A nanobody against a bacterial addiction module antidote protein

Target, addiction module antidote protein: MNSGTSRPHDEAVVEMLKADPEFANEYLAVALEQADQPGGQQALLAALRHIAEAQGMSAVAERAGMPRESLYRALSPRGNPTLKTWLAVLNATGLHLSVVRPH

Starting nanobody, numbered sequentially along the chain: QVQLVESGGGLVQPGGSLRLSCVDSRSIIGEYINNWYRQAPGKERELVAALLSGGASGYADSVKGRFTISRDNAKNTVYLQMRDLKPEDTAVYYCNLQALFEETEFPWGQGTQVTVSS

A model of the two together, with the target as the first chain:
């Protein structure tokens, strides 16, 4: 039986995120759009983790003003970052929140 | 249960082109990330192209500039247009759907063989 898991997929996605900023922007946008659904917060953390990995976790941690270990924990599957931490990481990856209305 | 059927493979000389198709009988391709993977003998299955639900596409470095992923929602079909094929592109190619929010186990199809040889 062919088991279709996304685990081997994650490394390739990180490489695509490194190569194409527009792909990276849409990747996070999709995660944000669906964050209010079941499992959506965990998927959002995973998407941000992949983006941080693509930019370099040490570099992102430095820009966010936190130890690398703290960044790993905050973006881990069990992470529950504060709003302050989440915003710091977004800013460190070059992203800012904005409000848009659905069409 | 999602059922994906790959087709369009074959034997081609280096420098040639092929267009792979992936047909989804349940009409859900537009709701998911659509992927093409390949697996050469003795190697791990690797992602070669991804198409996000909003239309952005990503490619592995080894195929960037040569492969193009696209989608036709009306035909429930995802395509992989392959150009300038090389012997190292020889593999079984698989399509797959991925939900960003959860690890969803979609059964792999049988794939379609692409062979590039002189």
């Amino acid at each position: 039986m062919n088991s279709g898991t996304s685990r081997p997929h994650d490394e390739a996605v990180v490489e695509m995120l490194k190569a194409d900023p527009e792909f990276a922007n849409e990747y996070l946008a999709v995660a944000l759009e669906q964050a209010d659904q079941p499992g959506g917060q965990q998927a959002l953390l995973a998407a941000l983790r992949h983006i941080a990995e693509a930019q370099g976790m040490s570099a992102v941690a430095e820009r966010a003003g936190m130890p690398r270990e703290s960044l790993y924990r905050a973006l881990s599957p069990r992470g529950n970052p504060t709003l302050k931490t989440w915003l710091a990481v977004l800013n460190a990856t070059g992203l800012h929140l904005s409000v848009v209305r659905p069409h | 249960q999602v059922q994906l059927v790959e087709s369009g493979g074959g034997l081609v000389q280096p420098g040639g082109s092929l267009r792979l198709s992936c047909v989804d009988s349940r009409s859900i391709i537009g709701e998911y990330i659509n992927n093409w993977y390949r697996q050469a003998p003795g190697k791990e299955r690797e992602l070669v192209a991804a198409l996000l639900s909003g239309g952005a596409s990503g490619y592995a470095d080894s195929v960037k500039g040569r492969f193009t992923i696209s989608r036709d929602n009306a035909k429930n079909t995802v395509y992989l247009q392959m150009r300038d094929l090389k012997p190292e592109d020889t593999a079984v190619y698989y399509c797959n759907l991925q939900a960003l929010f959860e690890e969803t186990e979609f059964p792999w199809g049988q794939g379609t063989q692409v062979t590039v040889s002189s």

All structures and effects described here were predicted by a model, and none was tested in the laboratory.

1. In A56H/E105N, binder A56 had rested on target F23 and E26, with a backbone hydrogen bond to the latter, while E105 had grazed target S3 and G4. Predicted affinity was about the same, and the starting sequence remained the working design. H56 added contact with target E22 and another hydrogen bond to E26, to no evident benefit; N105 made no lasting contact.

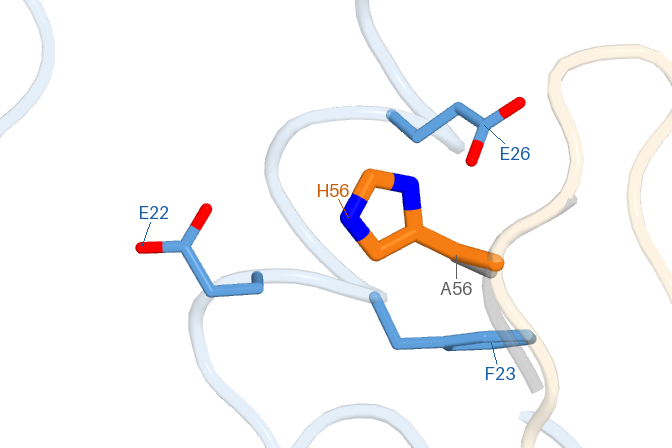
A56H, with the old side chain in gray, the new one in orange and target E22, F23 and E26 in blue. Only one of the repeated predictions is pictured each time, with dashes for its possible hydrogen bonds; some don't hold up in repeat predictions, and the text doesn't count them.

2. L52R replaced a CDR2 leucine nestled against target F23, E26 and Y27. The mutant was predicted to bind far more weakly and was dropped. No reliable pose emerged. Although arginine might have paired with target E26, this largely aromatic helical patch probably needed a compact nonpolar partner.

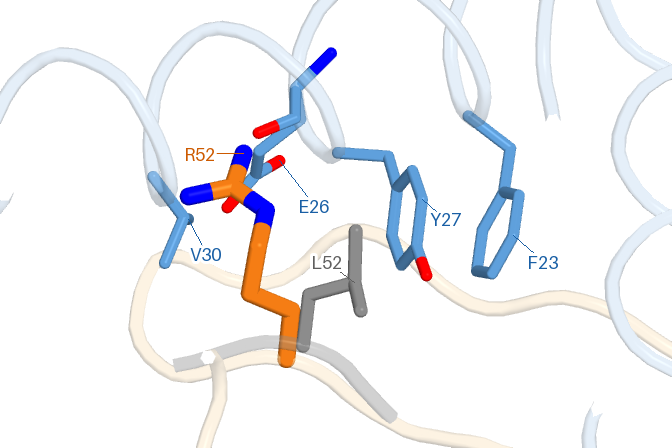
L52R, superimposed on the earlier pose, beside target F23, E26, Y27 and V30.

3. S57Y/L100I altered a serine that brushed target D20 and F23 and a CDR3 leucine lying on target Y27, V30 and A31. The pair came out far behind in the prediction and was discarded. The nanobody could not be placed with confidence; either tyrosine's bulk or isoleucine's branching near the backbone may have spoiled the fit.

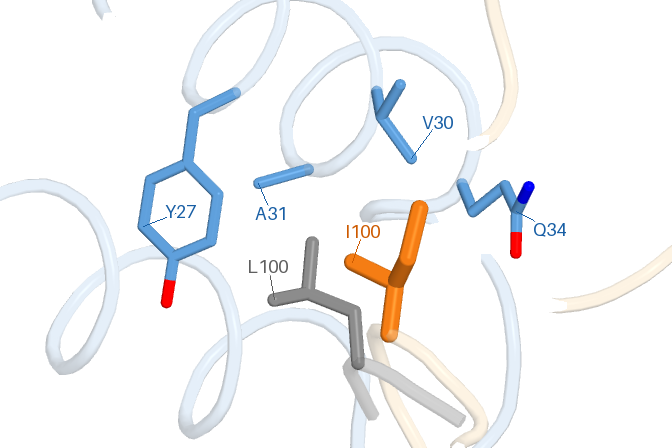
L100I, overlaid on the earlier pose, with target Y27, V30, A31 and Q34.

4. G58R/Q98E/L100E put charges at three binder sites: G58 had skimmed target M16 and F23, Q98 had hydrogen-bonded to target H9, and L100 had covered target Y27, V30 and A31. Predicted affinity was much lower, so the working design stood. The binding mode was unresolved, but burying charge against nonpolar surface was a plausible cost.

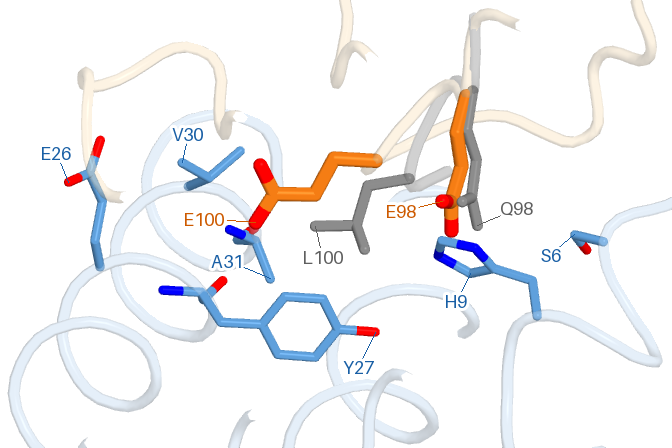
Q98E and L100E, placed in the earlier pose, near target H9, Y27, V30 and A31.

5. In N35S/G54Y/E103Y/F106Y, binder N35 had only just reached target H9, the G54 backbone had hydrogen-bonded to target E26, and the other two had no stable partners. The combination was predicted to be harmful and was not kept. With no dependable pose, the loss could not be traced to any one mutation.

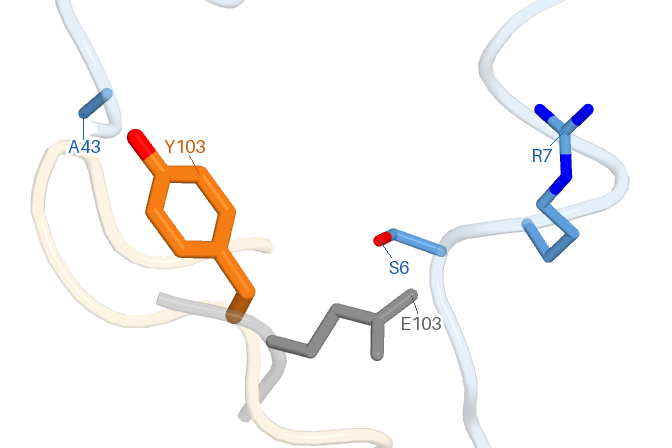
E103Y, superimposed on the earlier pose, near target S6, R7 and A43.

6. L52E/G58E/L100I changed both binder leucines along the target helix spanning F23 to A31, as well as the glycine beside target M16 and F23. The modelled interaction became far weaker, and the mutant was set aside. No convincing complex formed. The new carboxylates may have been poorly suited to a hydrophobic face bordered by target D20 and E26.

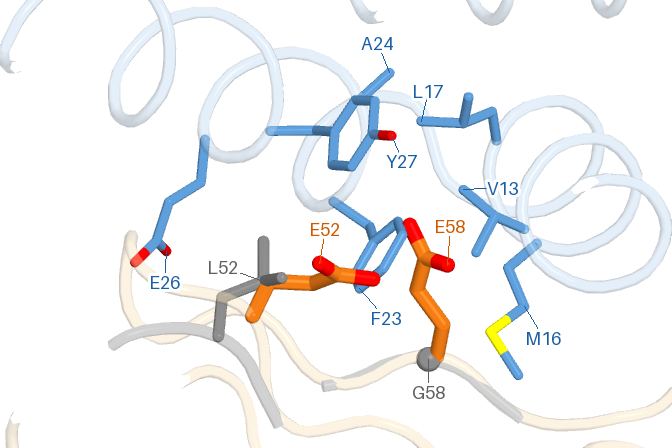
L52E and G58E, overlaid on the earlier pose, facing target M16, F23, E26 and Y27.

7. G54N/T104E replaced the glycine whose backbone bonded to target E26 and a threonine without steady contacts. This mutant was predicted to bind more tightly and became the working design. The pose shifted, with N54 hydrogen-bonding to target E26 and leaning on V30, while E104 remained free. Binder L47, L52 and L100 gained target V13, V30 and A43, respectively; binder G55 and A56 lost their backbone bonds to E26, and L100 left V30. The new seating may explain the gain, though neither mutation was tried alone.

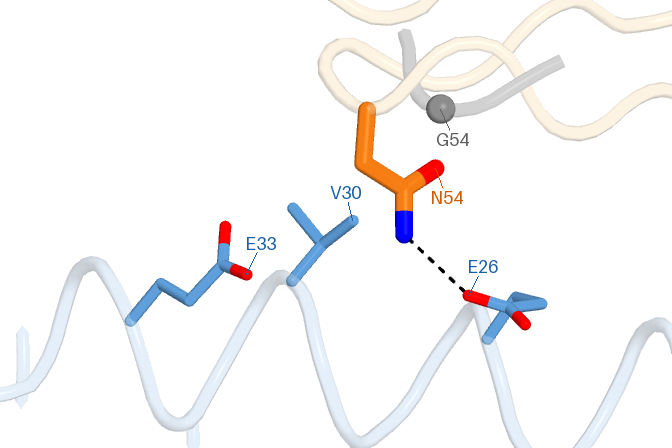
G54N beside target E26, V30 and E33.

8. L100M exchanged the leucine that now lay on target Y27, A31 and A43. It was predicted to be harmless but no improvement, and was not retained. Methionine held those contacts and reached target V30, while binder L47 lost target V13. A flexible nonpolar chain apparently served about as well as leucine.

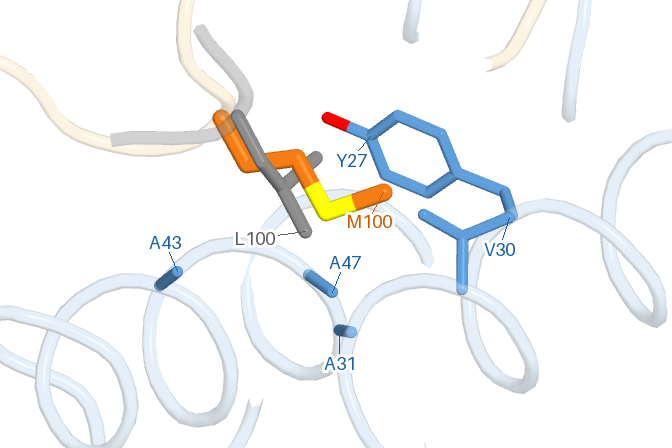
L100M among target Y27, V30, A31, A43 and A47.

9. E102G removed the side chain of a residue that lay against target R7 and hydrogen-bonded to it through the binder's backbone. Predicted affinity was higher, and the mutation was carried forward. G102 preserved the backbone bond, and binder Y37 gained contact with target A12. Glutamate seemed dispensable despite the neighboring positive charge; glycine may have let the loop settle more comfortably.

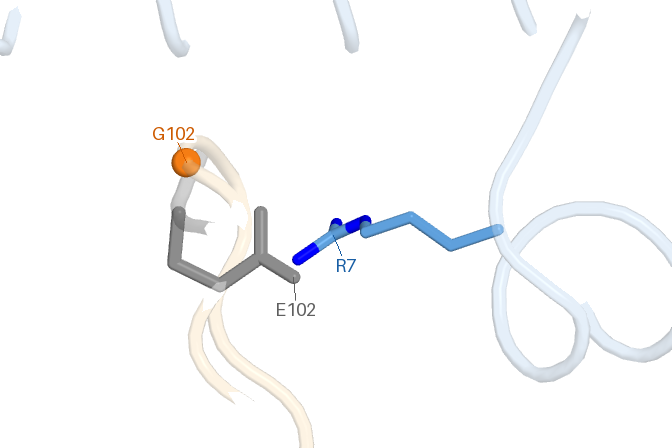
E102G next to target R7.

10. Q98E charged a glutamine that rested on target H9 and hydrogen-bonded to D10. The modelled interaction weakened, so glutamine stayed. E98 only brushed target V13, and binder Y37, N96 and A99 lost contacts with target A12, H9 and R7, respectively. A new salt bridge from binder K64 to target D20 did not compensate. Replacing a hydrogen-bond donor with a negative charge near target D10 was the likely cause.

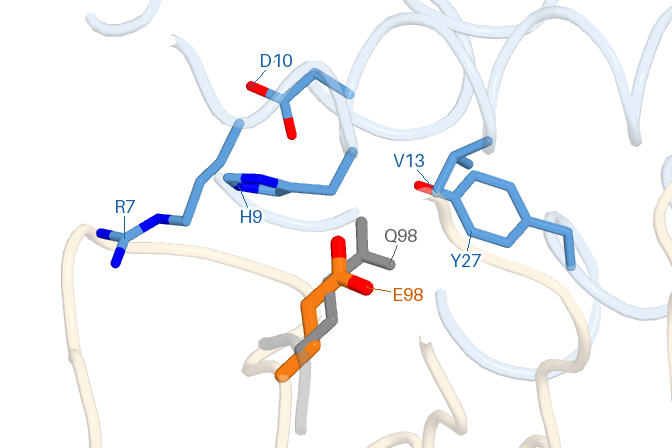
Q98E with target R7, H9, D10 and V13.

11. N54L/G58E/F101W affected the asparagine bonded to target E26, the glycine bordering target M16, D20 and F23, and a phenylalanine on target Q42 and A43. The mutant fell far behind in the prediction and was abandoned. It gave no trustworthy pose, leaving a lost hydrogen bond, charge repulsion and tryptophan's size all as possible causes.

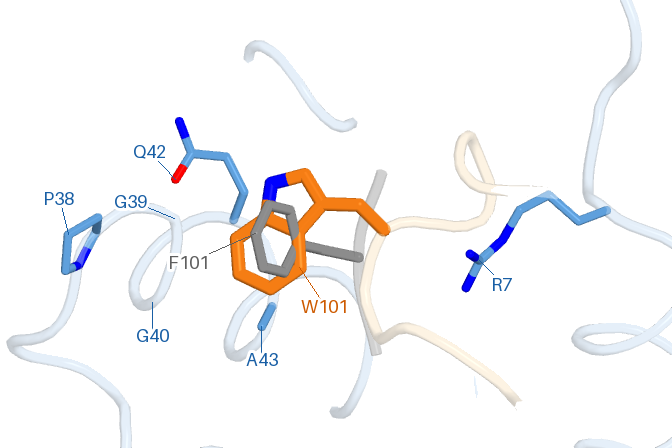
F101W, placed in the earlier pose, near target R7, G40, Q42 and A43.

12. In S53R/N54I/A99W/E103N, binder S53 had grazed target V30 and Q34, N54 had bonded to target E26, the A99 backbone had bonded to target R7, and E103 had been free. Predicted binding was far weaker, and none was kept. The placement was uncertain; larger side chains may have crowded the interface, and isoleucine could not reproduce asparagine's side-chain hydrogen bonding.

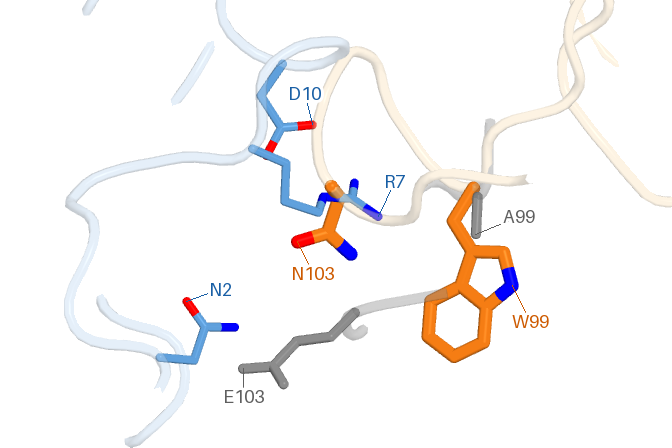
A99W and E103N, overlaid on the earlier pose, near target N2, R7 and D10.

13. G58D/Y59W changed two residues in light contact with target M16 and D20, the glycine also touching F23. The pair was predicted to be very harmful and was rejected. D58 pressed against all three, bringing its negative charge close to target D20, while W59 merely skimmed M16. Binder L97 gained a backbone bond to target H9, and L47 lost target V13. Repulsion may have contributed, but arginine at 58 had also accompanied a large loss, so limited room was another possibility.

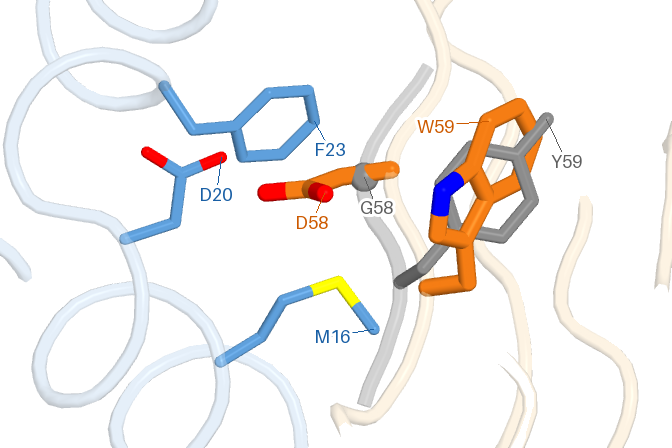
G58D and Y59W beside target M16, D20 and F23.

14. L52F/N54V/Q98H replaced the leucine on target F23, E26, Y27 and V30 and the two amides bonded to target E26 and D10. Predicted affinity was much lower, and the working design was unchanged. No pose was reliable enough to show why, although a rigid ring at 52 or the loss of either amide could have disturbed the fit.

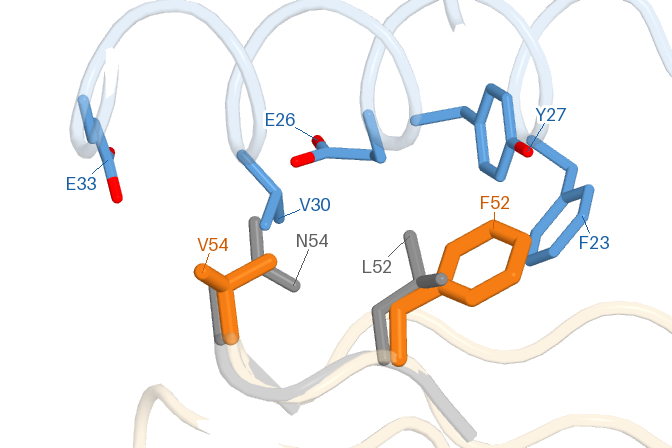
L52F and N54V, superimposed on the earlier pose, with target F23, E26, Y27 and V30.

15. In Q98S/L100M/E103D, binder Q98 had engaged target H9 and D10, L100 had lain on target Y27, A31 and A43 with a backbone bond to R7, and E103 had no regular partner. The mutant came out ahead in the prediction and was adopted. S98 hydrogen-bonded to target H9, M100 added V30 but lacked the R7 bond, and D103 stayed free. Binder S53 gained a bond to target Q34, while binder Y37, N96 and W108 no longer nestled against H9. Since L100M had earlier been neutral alone, serine's bond was a plausible but unproven contributor.

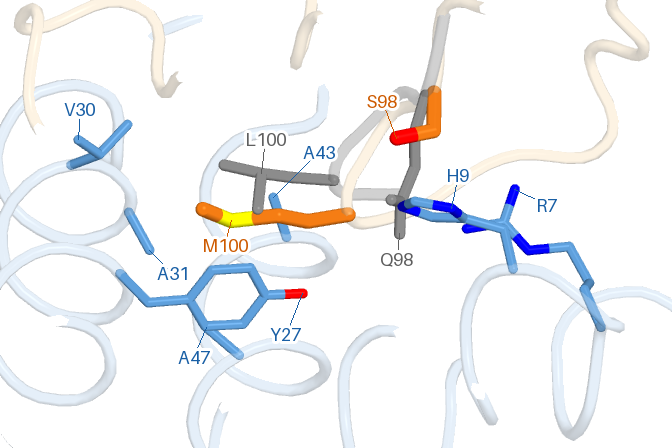
Q98S and L100M with target H9, Y27, V30, A31 and A43.

16. S53P/A99T/F101T/E105D changed the serine bonded to target Q34, the alanine whose backbone held target R7, the phenylalanine on target Q42 and A43, and an unengaged glutamate. The modelled interaction grew stronger, and all four entered the working design. P53 traded the Q34 bond for contact with target V30, both threonines kept their predecessors' contacts, D105 remained free, and binder L47 lost target V13. Proline may have stiffened CDR2, but the contacts did not single out a cause.

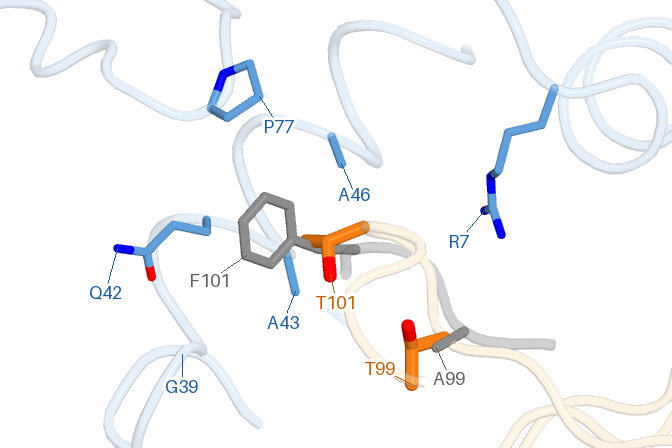
A99T and F101T near target R7, Q42, A43 and A46.

17. I29L/A56G altered a CDR1 residue with no persistent contact and an alanine resting on target E26. Predicted affinity hardly changed, and the pair was not taken up. L29 stayed unengaged and G56 only grazed target F23 and E26, a loss perhaps offset by a new bond from binder N54 to the E26 backbone.

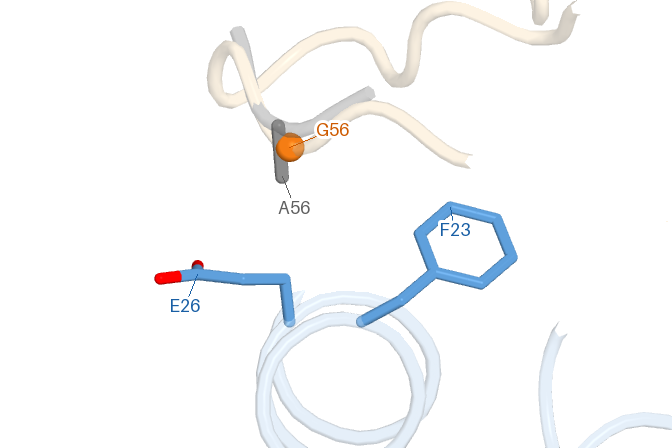
A56G beside target F23 and E26.

The best design was mutant 16, which carried S53P/G54N/Q98S/A99T/L100M/F101T/E102G/E103D/T104E/E105D. Its interface was modelled with confidence, and it was predicted to bind far more tightly than the starting nanobody.

Final sequence: QVQLVESGGGLVQPGGSLRLSCVDSRSIIGEYINNWYRQAPGKERELVAALLPNGASGYADSVKGRFTISRDNAKNTVYLQMRDLKPEDTAVYYCNLSTMTGDEDFPWGQGTQVTVSS

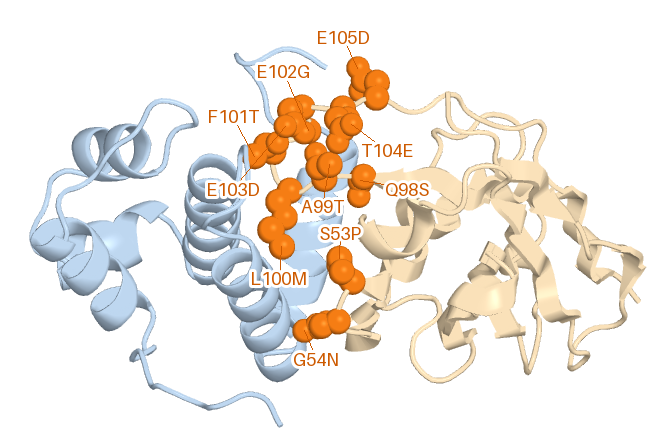
The final complex, with the target in pale blue, the binder in pale orange and side chains that differ from the start as orange spheres.

The predictions favored aliphatic side chains on the target's helices: binder L52 against target F23, E26, Y27 and V30, leucine or methionine at binder 100 against target Y27 and A31, and framework L47 against target H9, A12 and M16. Around this core they favored neutral hydrogen-bonding groups, with binder N54 meeting target E26, binder Y37 and S98 meeting target H9, and the backbone of binder 99 holding target R7. Glycine was preferred to glutamate at binder 102, and proline at 53 and threonines at 99 and 101 were favorable as part of a set.

The clearest things to avoid in the binder were arginine at 52 and glutamate at 98, each predicted to be harmful alone. Charge at 58, glutamate or phenylalanine at 52, hydrophobic or aromatic residues at 54, and isoleucine or glutamate at 100 also looked unfavorable, though they were seen only alongside other mutations.